# Side-chain swaps in a minibinder against a Pseudonocardiaceae protein

The target was the mycothiol-dependent maleylpyruvate isomerase metal-binding domain-containing protein from Pseudonocardiaceae, possibly a single domain of it.

Target sequence: MTRGQPPADWTELLSWWDEQLQGMLGELADPAAPAWLPWTRYEQTTRSWARRQAHETAIHRLDAEHALAGSADASAVPSLVFDPEFAADGVDELLAWMLPTRAKWDQFALSGSVLVHAADAGRMWRVVLHPGQPGTIEPVTAAFEADVTVAGTADAVYRRVWGRPSPASVTGDVRLLEPLAAP

Starting binder sequence: MKSLKELMDEYGIDYEKVKKMTPEERREYRKELIKKGPPPPFNSKSILILIFLYGDEVQEKLWSLIR

Backbone model:
Amino acid sequence: MTRGQPPADWTELLSWWDEQLQGMLGELADPAAPAWLPWTRYEQTTRSWARRQAHETAIHRLDAEHALAGSADASAVPSLVFDPEFAADGVDELLAWMLPTRAKWDQFALSGSVLVHAADAGRMWRVVLHPGQPGTIEPVTAAFEADVTVAGTADAVYRRVWGRPSPASVTGDVRLLEPLAAP
Amino acid sequence: MKSLKELMDEYGIDYEKVKKMTPEERREYRKELIKKGPPPPFNSKSILILIFLYGDEVQEKLWSLIR
């Protein structure tokens, strides 16, 4: 078993990185190929891996931009904007695909309702928290009065639900968002 | 200890210019960086620089496979 080390030379590092990227894209070319993910709700395919990696990359881009800006302020990275469709998919990935099968629901004793609203994408999710049990998480088409609401552009809501600085509006009982924290 | 921005400046990576680049502009910029001499030492900051330089292309290519 051989694991490559990244080269120390910048030219070699960039060439190595390009090679890794092309290799990854080749492995993902067949979206139906088998691939394992730790969240069992996902279809266990390279398509699911590509979705996971797209959002992993996006959130790491945000982290890198904040590091380069030297600031955790939500306004510190104005040149990075996530497309509404992409950002809403990232919200959906967390809420509807990743969180429902997490093993630790029994560690949360909170009850209440959460509205998540990605306004410019026209997408909303309802979460109902049940103490010690998996929350009920579903897309909805109409707003409702919730114990806590996370709202804004899809980009803002995406950053917020993934635990990053965000201009999203959070109103109500913010403690109810703790069971929904991204890993 | 040097900040990530200071390291980028030291190695000739123009932080203010790169932060305003489109993905296509960053791709062309990376080709120019390859022509330069010795790079920064490999470390966790080199990885952040790679994410900063490549991440928009990686994200877009992955998203295009599934949308």

All structures and binding effects described here were computed rather than measured, and are best read as plausible estimates.

## Leu50Tyr/Lys61His

The first candidate changed two residues in the binder's fourth helix: Leu50, which touched target Leu13 and Trp17, and Lys61, which touched target Leu25. Compared with the starting sequence, it showed a predicted loss of affinity and was dropped. It could not be placed reliably on the target, so its contacts offered no explanation.

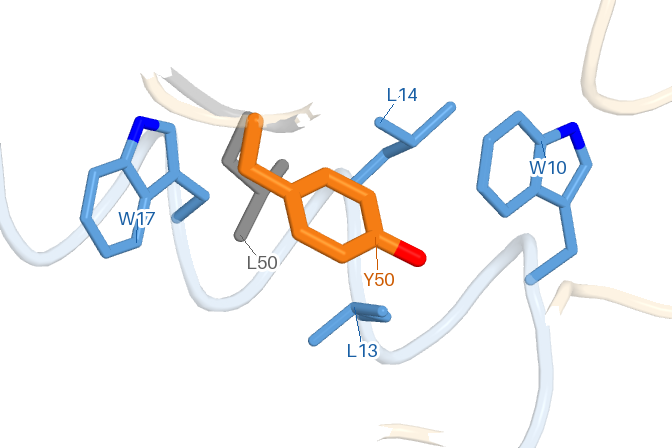
Leu50Tyr, with the old side chain in gray, the new one in orange, and target Trp10, Leu13, Leu14 and Trp17 in blue. Here and below, any dashes link polar atoms that lie close in one sampled model; the description keeps to bonds found in a majority of the models.

## Leu48Phe

Binder Leu48, in the same helix, rested against target Ala64. When Leu48Phe was modeled, the complex was essentially unaffected, and the parent sequence, meaning the best design so far, was retained. The ring reached target Ala67 as well as Ala64, suggesting room for extra bulk but little reward for it.

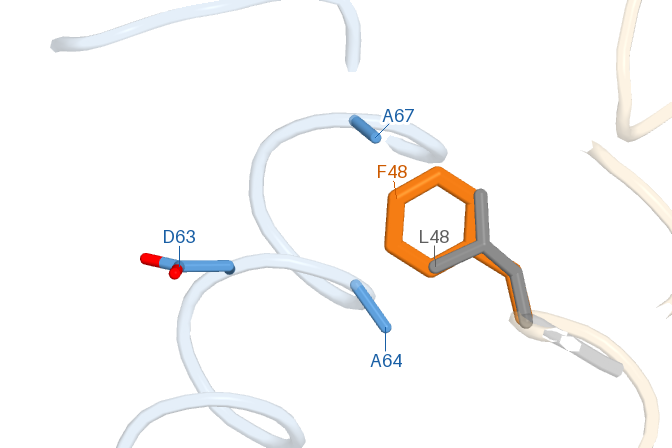
Leu48Phe beside target Asp63, Ala64 and Ala67.

## Tyr15Phe/Phe52His

In the binder's second helix, Tyr15 touched target Leu68 and hydrogen-bonded to the backbone of target Ala69. In the fourth, Phe52 lay against target Glu65 and Leu68. The predicted effect of swapping both was to reduce binding, and the parent sequence stayed. No dependable bound arrangement emerged, leaving the cause uncertain.

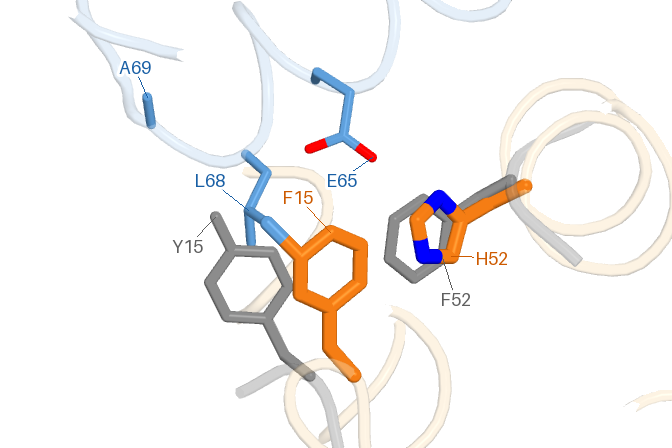
Tyr15Phe/Phe52His with target Glu65, Leu68 and Ala69.

## Pro40Trp/Asp56Glu

Pro40, in a binder loop, contacted target Trp10, while Asp56 in the fourth helix only grazed target Arg61. This candidate was predicted to bind better and became the parent sequence. Trp40 kept the contact with Trp10, and Glu56 settled against Arg61. The longer acidic side chain may have reached the positive arginine more easily, although neither swap was tested alone.

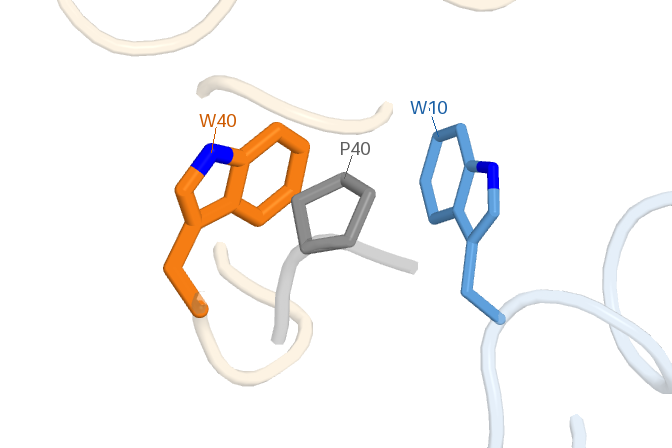
Pro40Trp next to target Trp10.

## Glu56Lys/Val58Leu

Binder Glu56 now met target Arg61, and nearby Val58 touched target Leu21 and Thr57. Relative to the parent sequence, the binder carrying both swaps lost predicted affinity and was set aside. Lys56 remained against Arg61, and Leu58 added target Met24. Placing a positive charge beside arginine was a plausible cost, but crowding by leucine could not be excluded.

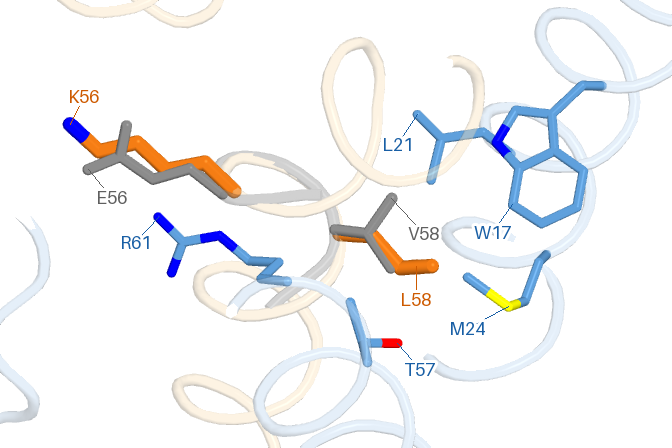
Glu56Lys/Val58Leu among target Leu21, Met24, Thr57 and Arg61.

## Phe42Arg/Glu56Asp

This candidate replaced binder loop residue Phe42, which touched target Trp10 and Leu13, and shortened Glu56 beside target Arg61. The modeled complex was destabilized, so neither swap was kept. Arg42 instead met target Ala8 and hydrogen-bonded to target Gln5 and the Pro6 backbone, while Asp56 scarcely reached Arg61. The new polar bonds apparently did not repay the lost packing.

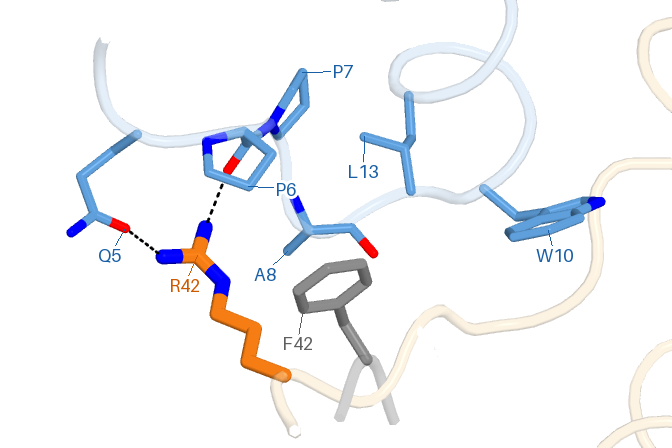
Phe42Arg with target Gln5, Pro6, Ala8, Trp10 and Leu13.

## Phe52Leu/Tyr54Met

On the binder's fourth helix, Phe52 contacted target Glu65 and Leu68. Tyr54 lay against target Trp17 and Asp18, hydrogen-bonding to Asp18 and the target's Leu14 backbone. The computed effect of the pair was to improve binding greatly, and it was carried forward.

Leu52 kept both neighbors and added target Ala64. Met54 still met Trp17 and Asp18 without the hydrogen bonds, and binder Arg30 gained a salt bridge to Asp18. Aliphatic side chains may have fitted this helical surface better than rigid rings, though the credit could not be divided.

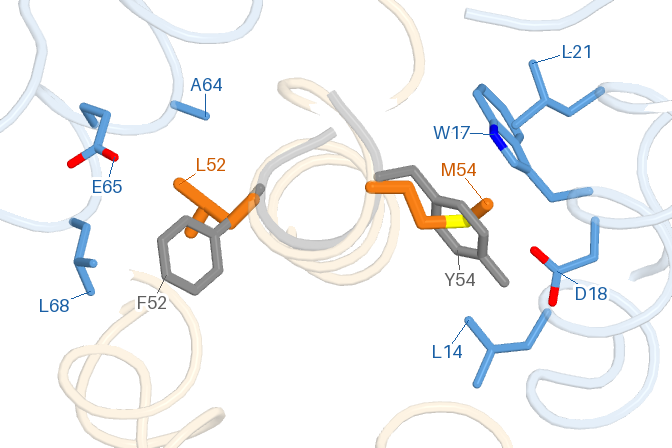
Phe52Leu/Tyr54Met with target Trp17, Asp18, Ala64, Glu65 and Leu68.

## Ile34Ala

Ile34, in the binder's third helix, touched target Thr11 and Leu14 and hydrogen-bonded through its backbone to Thr11. The alanine candidate was predicted to bind better and became the parent sequence. Ala34 kept only the packing against Thr11, and binder Met54 lost contact with target Asp18. These losses did not explain the gain, but a smaller residue may have eased crowding.

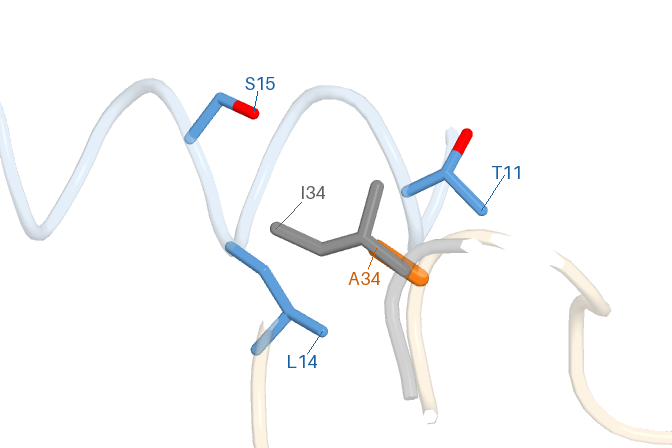
Ile34Ala beside target Thr11, Leu14 and Ser15.

## Ile51Leu

Binder Ile51, in the fourth helix, sat against target His60, Arg61 and Ala64. In comparison with the parent sequence, Ile51Leu showed about the same predicted affinity and was not adopted. Leucine kept His60 and Ala64 but lost Arg61, suggesting that the exact branching of this hydrophobic residue mattered little.

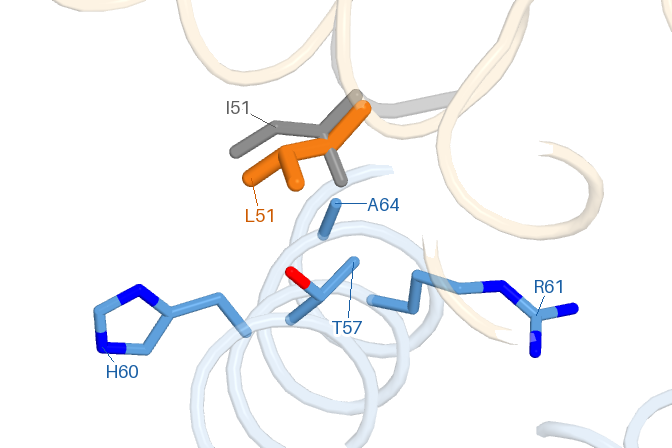
Ile51Leu among target Thr57, His60, Arg61 and Ala64.

## Met8Leu/Leu52Tyr

Met8, in the binder's first helix, touched target Leu68, and binder Leu52 covered target Ala64, Glu65 and Leu68. When both swaps were modeled, the complex was strongly destabilized, and the parent sequence stood. Leu8 only brushed Leu68, Tyr52 only brushed Glu65, and binder Ile51 lost Ala64. Either swap could have loosened the hydrophobic packing around Leu68.

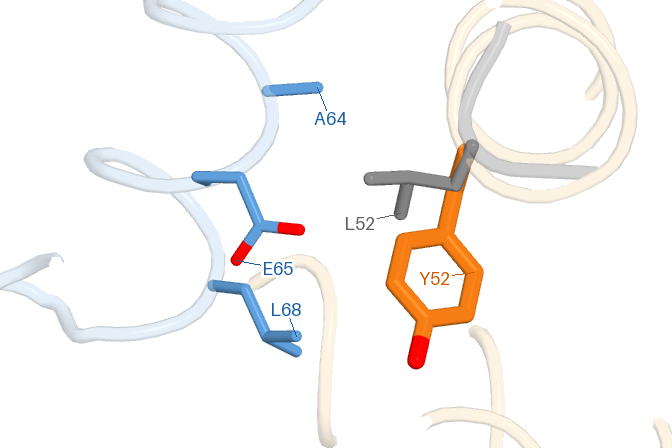
Leu52Tyr with target Ala64, Glu65 and Leu68.

## Leu4Ser/Lys19His

Leu4, in the binder's first helix, contacted target Ala67 and Leu68, while Lys19 in the second hydrogen-bonded to target Ser79. Together the swaps sharply reduced predicted binding and were discarded. Ser4 touched Leu68 and formed a backbone-to-backbone hydrogen bond with it, but lost Ala67. His19 met Ser79 without a hydrogen bond. Reduced nonpolar cover and the missing Ser79 bond were both possible causes.

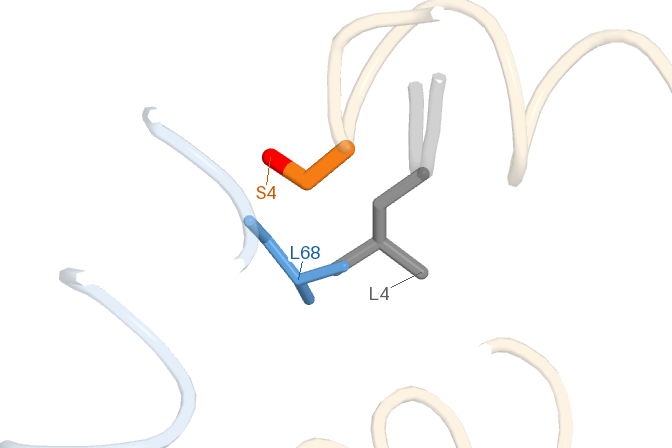
Leu4Ser near target Leu68, with the old binder laid onto the new pose.

## Gly37Val

Binder loop residue Gly37 made only glancing contact with target Thr11. The valine candidate was expected to bind worse and was not kept. Val37 found no lasting partner, and binder Tyr11 and Pro38 lost target Trp10, although binder Trp40 gained contact with it. Glycine allows backbone shapes that valine disfavors, so the swap may have distorted the loop.

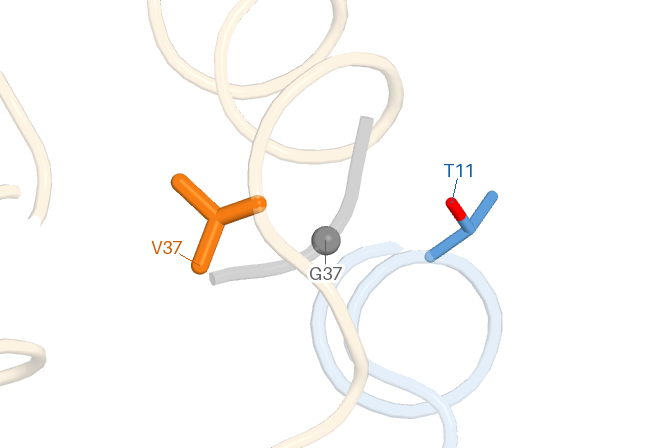
Gly37Val near target Thr11.

## Gln59Leu

Gln59, in the binder's fourth helix, touched target Thr57, Ala58, Arg61 and Phe86 and hydrogen-bonded to Arg61. Against the parent sequence, Gln59Leu showed a loss of computed affinity and was dropped. Leucine contacted target Ala54, Ala58 and Phe86 but left Thr57 and Arg61. The site probably favored a side chain able to accept a hydrogen bond from arginine.

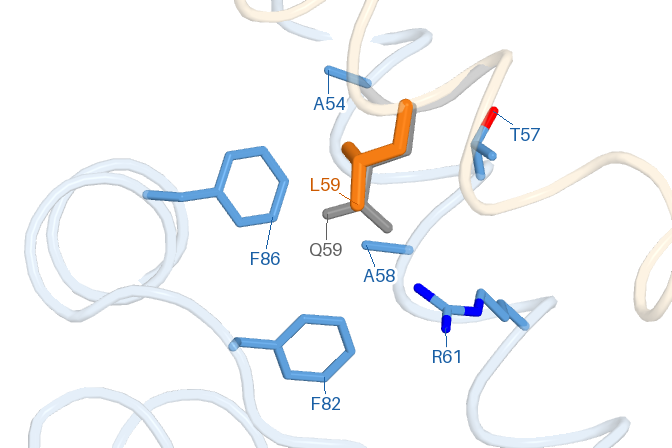
Gln59Leu among target Ala54, Thr57, Ala58, Arg61 and Phe86.

## Tyr11Ile/Trp63Asn

Tyr11, in the binder's first helix, touched and hydrogen-bonded to target Trp10. Trp63, in the fourth, spanned target Glu85, Phe86 and Asp89. With both replaced, the modeled complex was greatly destabilized, and the parent sequence remained. Ile11 had no persistent target contact, and Asn63 kept only Phe86. The smaller residues presumably could not cover the surfaces that the rings had reached.

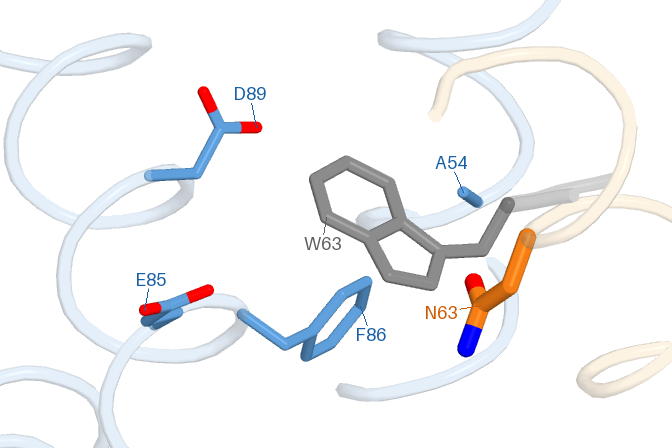
Trp63Asn with target Glu85, Phe86 and Asp89.

## Gln59Phe

This candidate placed an aromatic ring at binder Gln59, the hydrogen-bond partner of target Arg61. Its predicted effect was to reduce binding severely, so glutamine stayed. Phe59 kept the old neighbors and added target Ala54 and Phe82, but the hydrogen bond disappeared and binder Glu56 lost Arg61. The ring's bulk likely disturbed the polar arrangement around the arginine.

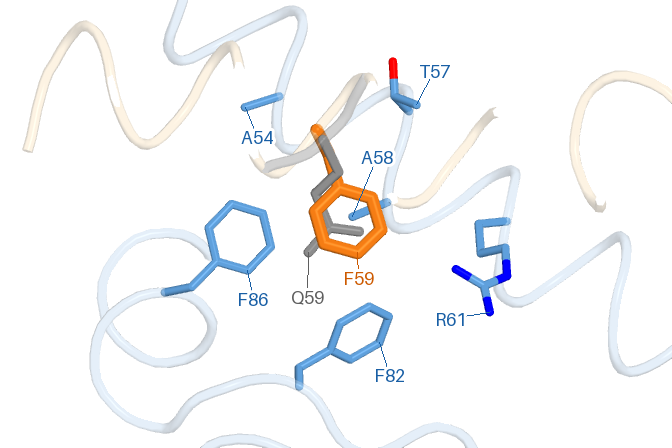
Gln59Phe among target Ala54, Arg61, Phe82 and Phe86.

## Leu50Phe/Gln59Tyr

Binder Leu50 lay against target Trp10, Leu13 and Trp17, and binder Gln59 sat by target Arg61 and Phe86. With both enlarged, the candidate was predicted to bind far worse and was set aside. Phe50 added target Leu14. Tyr59 hydrogen-bonded to Arg61, yet binder Glu56 again lost that arginine. A hydrogen bond thus seemed insufficient to offset a bulky ring, although Phe50 may have shared the blame.

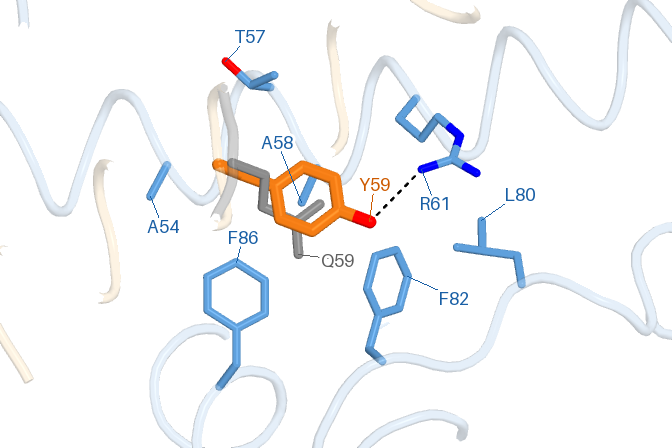
Gln59Tyr among target Ala54, Arg61, Phe82 and Phe86.

## Ala34Glu

Binder Ala34 touched target Thr11. Compared with the parent sequence, the glutamate candidate showed a large predicted loss of affinity and was discarded. Glu34 met target Leu14 and lay close to target Asp18, while binder Tyr11 lost target Trp10. Repulsion between the acids probably added to the cost of bulk suggested by isoleucine here.

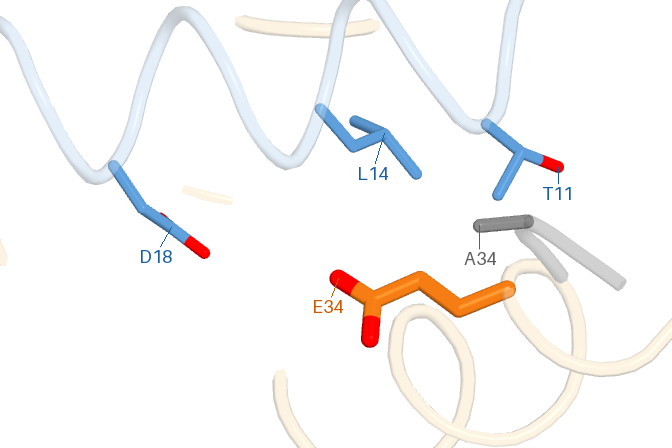
Ala34Glu beside target Thr11, Leu14 and Asp18.

## Pro38Met/Trp63His

Binder loop residue Pro38 rested on target Trp10, and binder Trp63 covered target Glu85, Phe86 and Asp89. When this pair was modeled, the complex was strongly destabilized, and neither swap was kept. Met38 traded packing for a backbone-to-backbone hydrogen bond with Trp10, and His63 held only Phe86. The resemblance to Asn63 suggested a need for tryptophan's broad ring, though position 63 was never changed alone.

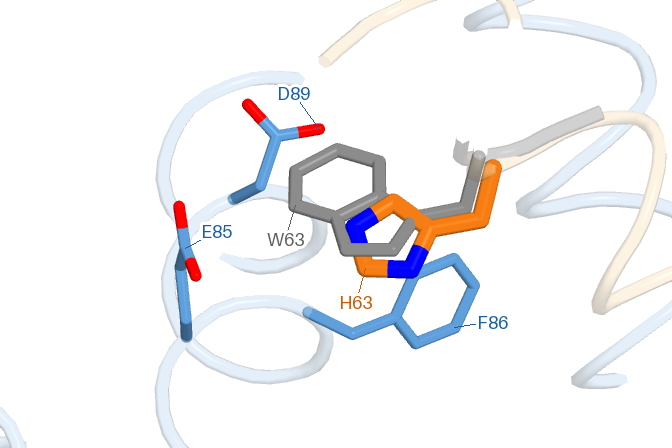
Trp63His with target Glu85, Phe86 and Asp89.

## Ile34Ala/Pro40Trp/Phe52Leu/Tyr54Met/Asp56Glu

The best design combined these retained swaps. It was predicted to bind far better than the starting binder, with a confidently modeled interface.

Final binder sequence: MKSLKELMDEYGIDYEKVKKMTPEERREYRKELAKKGPPWPFNSKSILILILLMGEEVQEKLWSLIR

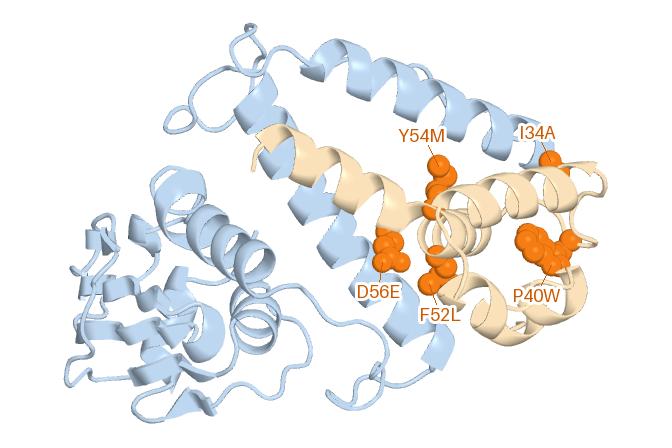
The final complex, with the target in pale blue, the binder in pale orange, and side chains that differ from the start as orange spheres.

## What the predictions favored

The binder's fourth helix carried most of the modeled interface. The predictions favored aliphatic residues along it: Leu50 and Met54 at target Trp17, and Ile51 and Leu52 at target Ala64. Binder Leu4 and Met8 joined Leu52 in covering target Leu68, while binder Tyr11, Pro38 and Phe42 gathered around target Trp10 and Leu13. Binder Leu62, Leu65 and Ile66 extended the interface but were never varied.

Near target Arg61, the favored residues were polar, with glutamine at binder position 59 and glutamate at 56. The predictions also preferred a small residue at 34, glycine at 37 and tryptophan at 63, and tolerated phenylalanine at 48 and leucine at 51. The preferences at 34, 37 and 59 rested on single swaps and were the clearest.

The models argued against an acid near target Asp18, leucine or aromatic rings at binder position 59, and valine at 37. Paired swaps also cautioned against a positive charge beside target Arg61, rings at binder position 52, and smaller residues at 63.